Designing a minibinder against a DUF4365 protein

The target is a DUF4365 domain-containing protein from Planctomycetia.

Target sequence: MTEDAIARLMEDRARALAAIILTRRGDLTISETSQEAGLDFHVTIAREDKPMRLIFGVLIKGIPSPLTIEQADRVLGPTMGQFQGMRKFTYPVCLFFFTLREDQAFFSWLAEPALIGDAPKLVHHREPHCVQLTDELLGRVVDRIVGWYDAVEAVLIV

Starting minibinder: MDLREELRKLYKEFTRIWKEVKRMERAGLTETEEYKKVKKEYDEIDKEFQPLYQELFKELFLN

Every structure and binding outcome here is a prediction from a modeled interface, not a measurement.

With F49L+K58P+F61I, the binder is predicted to bind less tightly than the starting design, which remains the template for further replacements. Binder Phe49 rests against target Met52 and Ile157, contacts the smaller leucine loses. Binder Ile61 trades target Val155 and Leu156 for Thr90, Leu122 and Trp148. Binder Pro58 still meets target Thr90, but proline tends to disrupt helices, so any of these changes could be responsible.

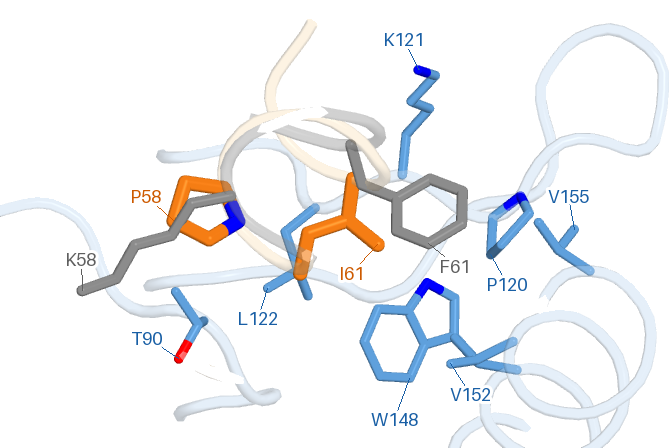
F61I and K58P near target Thr90, Pro120, Leu122 and Trp148, with old side chains gray, new ones orange and target residues blue. Dashes in these pictures mark polar contacts in a single prediction; some don't hold up in repeat predictions, and the text doesn't count them.

With R4P+F49R+F61L, this binder is expected to grip the target worse. Charged Arg49 on the binder gives up the nonpolar target pair Met52 and Ile157, while binder Leu61 moves from target Val155 and Leu156 toward Leu122 and Trp148. The proline may also disturb the binder's first helix.

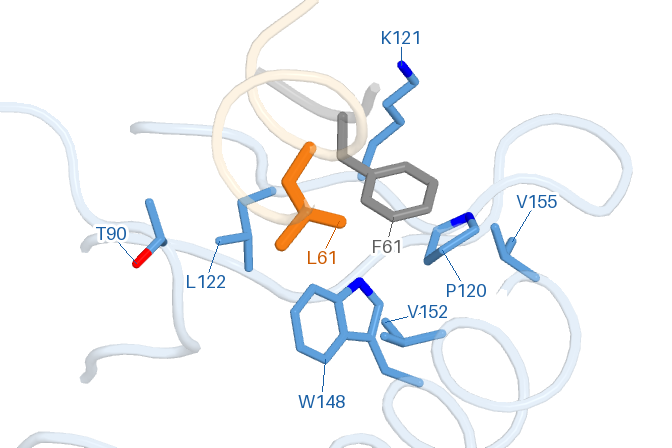
F61L near target Pro120, Leu122, Trp148 and Val155.

L7H+F57Y+F61Y, when placed in the template, shifts predicted binding unfavorably. Binder Tyr57 keeps the old contacts and adds hydrogen bonds to the target backbone at Pro120 and Leu122. Binder His7 reaches target Leu156, but binder Tyr61 leaves Val155 and Leu156. New hydrogen bonds may not repay the cost of taking polar groups out of water.

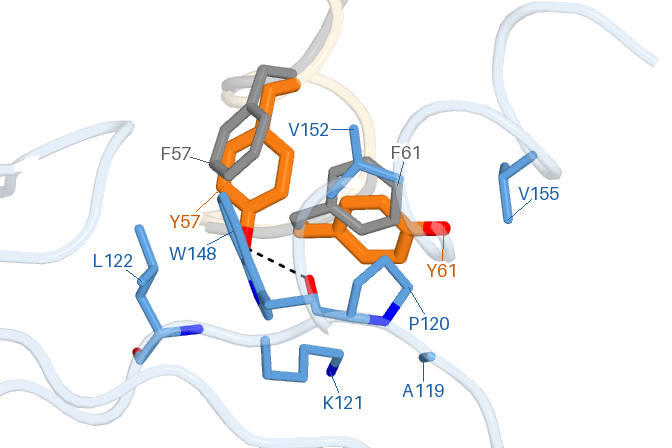
F57Y and F61Y near target Pro120, Lys121, Leu122 and Trp148.

With R4V+L56I+F57Q, the binder appears to bind less tightly in the model. Binder Phe57 sits among target Thr90, Leu122, Trp148 and Val152, whereas glutamine keeps only Thr90, hydrogen bonding to its backbone. Binder position 56 also loses target Leu156. Reduced hydrophobic contact is a plausible cause.

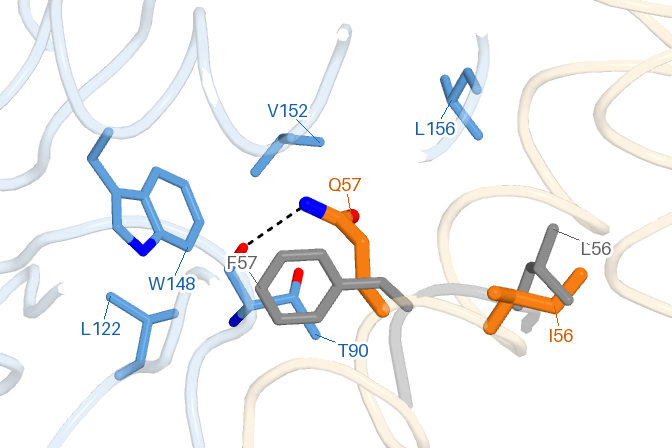
F57Q and L56I near target Thr90, Leu122, Trp148, Val152 and Leu156.

With D46Q+L62M, the computed grip is worse. Binder Asp46 forms a salt bridge with target Arg53, which neutral glutamine can touch but cannot match in charge. Binder Met62 settles against target Lys88. The lost charge pair is a likely culprit, though it is not tested alone.

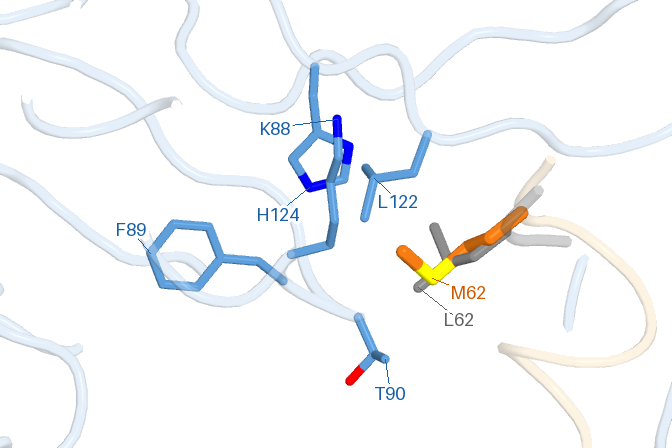
L62M near target Lys88, Phe89 and Thr90.

Y11W, when placed in the template, leaves predicted binding about where it was and is not kept. Binder Tyr11 lies against target Pro51, Glu153 and Ile157 and hydrogen bonds to Glu153. Tryptophan loses that bond but keeps the neighbors and adds target Met52, perhaps an even trade.

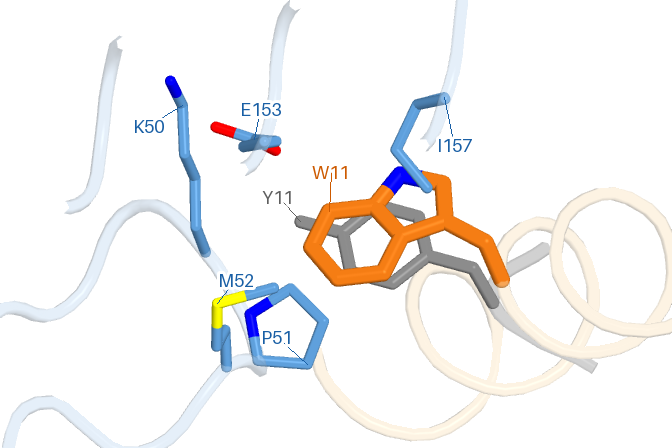
Y11W near target Pro51, Met52, Glu153 and Ile157.

With R8L+Y11M+D46Y, the binder is predicted to bind far less tightly. It cannot be placed reliably on the target, so its new contacts are unknown. The variant removes binder Arg8, which hydrogen bonds to the backbone of target Ile157, along with the binder's Tyr11 ring and Asp46 charge. Their separate costs cannot be told apart.

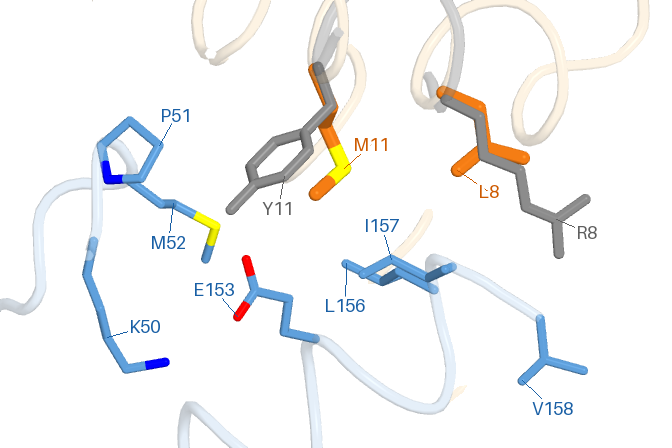
Y11M and R8L near target Pro51, Glu153 and Ile157.

With L60M, this binder is expected to grip about the same. Leucine and methionine both offer a nonpolar surface to target Leu156, which probably makes them interchangeable here. The starting design is still the template.

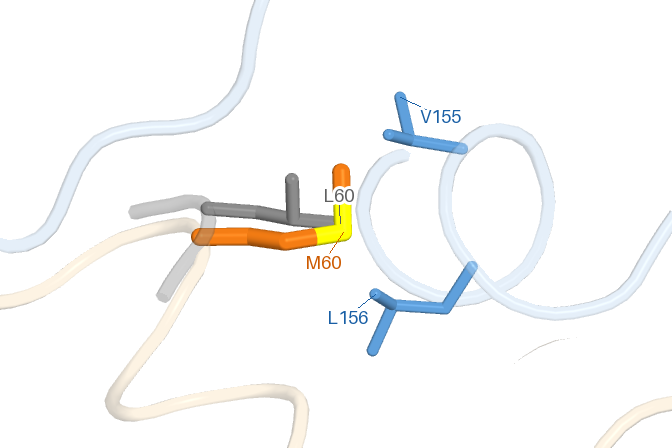
L60M near target Val155 and Leu156.

F14L+T15W+Q50W, when placed in the template, shifts predicted binding favorably. Binder Gln50 only grazes target Arg53, while tryptophan spreads across Met52, Arg53 and Ile55. Binder Trp15 keeps target Pro51 and adds Asp49, although binder Leu14 sits more loosely against Pro51 than phenylalanine does. The broad rings plausibly cover surface that the smaller side chains leave open. This variant becomes the template.

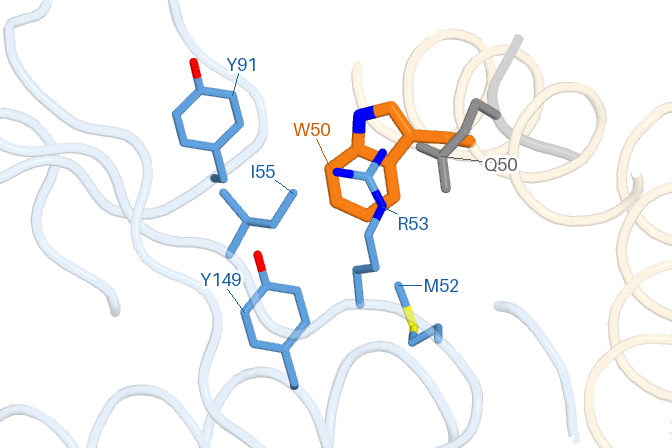
Q50W near target Met52, Arg53 and Ile55.

With K47E, the binder is predicted to bind about as tightly. Neither lysine nor glutamate at binder position 47 makes lasting contact with the target, which may be why reversing the charge matters so little. The template keeps its lysine.

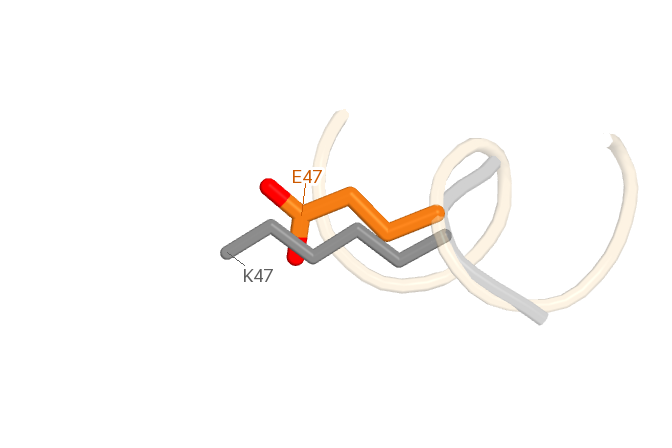
K47E, with no target residue close enough to be drawn.

With Y53F+F61Y, the modeled grip is about the same, and the template stays. Binder Phe53 retains target Met52, Val152 and Leu156, suggesting that the hydroxyl is dispensable. Binder Tyr61 holds target Pro120, Val155 and Leu156 this time, so that replacement need not be what hurt the earlier variant containing it.

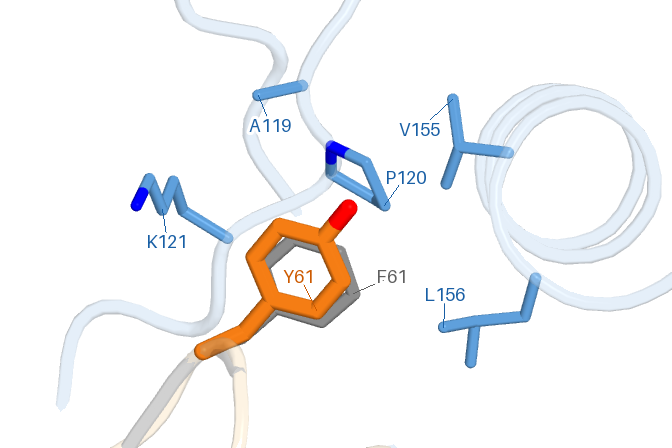
F61Y near target Ala119, Pro120, Val155 and Leu156.

R4Y, when placed in the template, shifts computed binding unfavorably. Binder Arg4 only brushes target Val155 and Leu156, and tyrosine finds no stable partner. The whole binder shifts, however, with its Arg8 losing target Ile157 and its Trp15 losing target Asp49. A residue at the edge may therefore help position the rest.

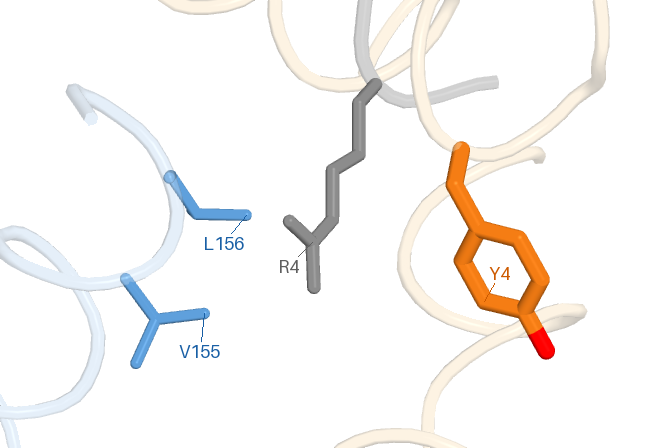
R4Y near target Val155 and Leu156.

With L10V, the binder is predicted to bind more tightly. Neither side chain at binder position 10 consistently reaches the target. Binder Leu14 gains contact with target Pro51, but other interactions disappear, so the contacts do not explain the improvement. The valine is carried into the template.

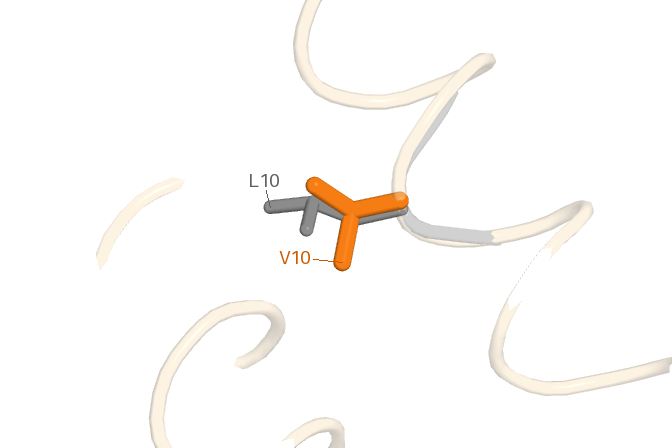
L10V, with no target residue near enough to show.

With W15V, this binder is expected to grip the target worse, so the tryptophan stays. Valine keeps target Pro51 but loses Asp49, much like the original threonine. As a single replacement, this is direct support for the large ring at binder position 15, probably because it spans more of the target loop.

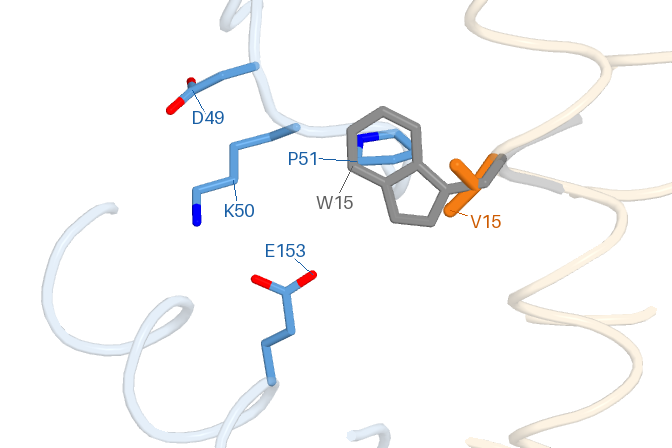
W15V near target Asp49, Lys50 and Pro51.

D46N+F49N, when placed in the template, shifts predicted binding sharply for the worse. Binder Asn46 touches target Arg53 without a salt bridge, and binder Asn49 loses target Ile157 and scarcely reaches Met52. Binder Asp43 picks up a salt bridge to Arg53, but this does not rescue the variant, hinting that the lost phenylalanine matters too.

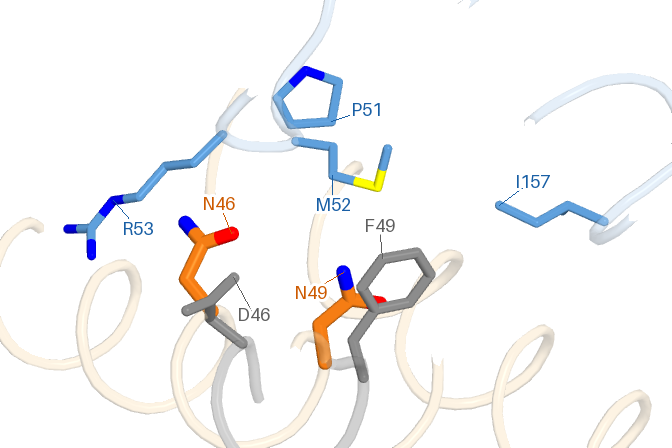
D46N and F49N near target Met52, Arg53 and Ile157.

With Y53W+L60V, the binder appears to bind more tightly in the model. In the template, binder Tyr53 touches target Val152 and Leu156 and hydrogen bonds to the Thr90 backbone. Tryptophan gives up that bond but adds target Met52, Tyr149, Glu153 and Ile157, while binder Val60 firms up contact with Leu156. Wider coverage of this mostly nonpolar patch probably helps, though neither replacement is tested alone. Both enter the template.

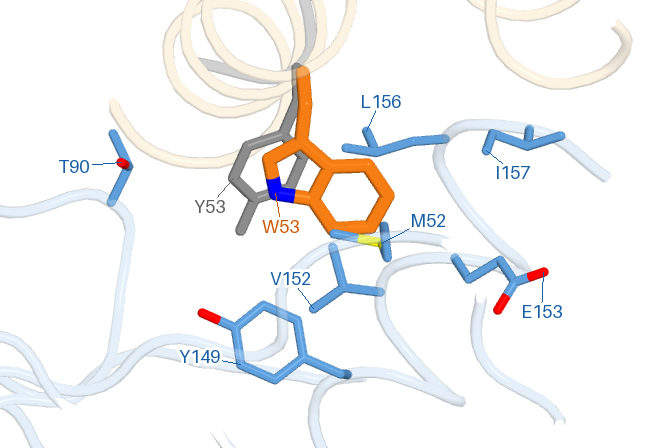
Y53W near target Met52, Tyr149, Val152, Glu153, Leu156 and Ile157.

With Y11K+L14Y+V60A, the predicted grip is far worse, and no dependable bound arrangement emerges. The template's Tyr11 and Leu14 both lie against target Pro51, and its Val60 meets target Leu156. Losing the ring at binder position 11 echoes the earlier variant containing Y11M, although crowding at position 14 or lost contact at 60 could contribute.

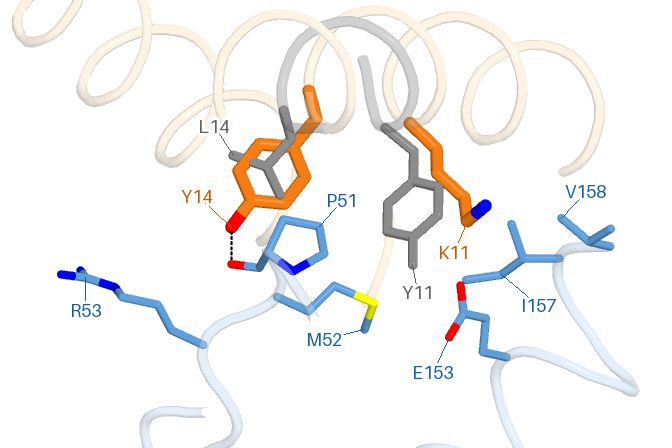
Y11K and L14Y near target Pro51, Met52, Glu153 and Ile157.

The best design overall carries L10V+F14L+T15W+Q50W+Y53W+L60V and is predicted to bind far better than the start.

Final sequence: MDLREELRKVYKELWRIWKEVKRMERAGLTETEEYKKVKKEYDEIDKEFWPLWQELFKEVFLN

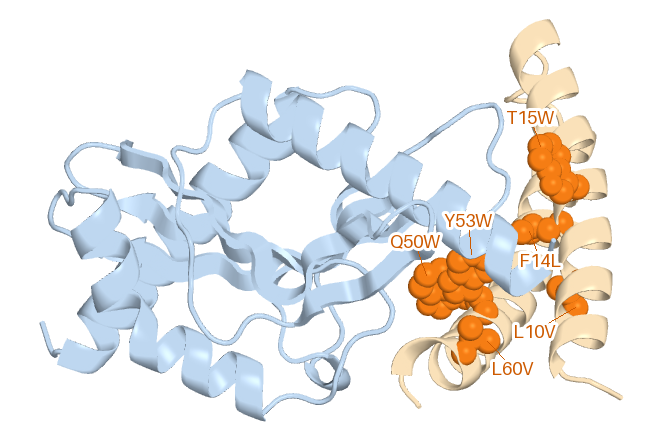
The final complex, with the target pale blue, the binder pale orange and side chains that differ from the start as orange spheres.

The predictions favor a binder with large hydrophobic side chains along its second helix. Binder Phe49, Trp50 and Trp53 surround target Met52, with Trp53 also covering the target helix around Val152 and Leu156. Binder Phe57 reaches target Leu122 and Trp148, and binder Phe61, where tyrosine is tolerated, meets target Pro120 and Val155. Binder position 60 accepts leucine, methionine or valine against target Leu156.

On the binder's first helix, the predictions favor tyrosine or tryptophan at 11 and tryptophan at 15, both against target Pro51, plus valine at 10 for reasons the contacts leave open. They also favor keeping binder Arg4 and Arg8 by the target backbone at Val155 and Ile157, and binder Asp46 opposite target Arg53. The changes to avoid are removing rings at binder positions 11, 15, 49 or 57, neutralizing Asp46, replacing Arg4 and putting proline in a helix. Of these warnings, only those for positions 4 and 15 rest on single replacements; the others are inferred from combinations.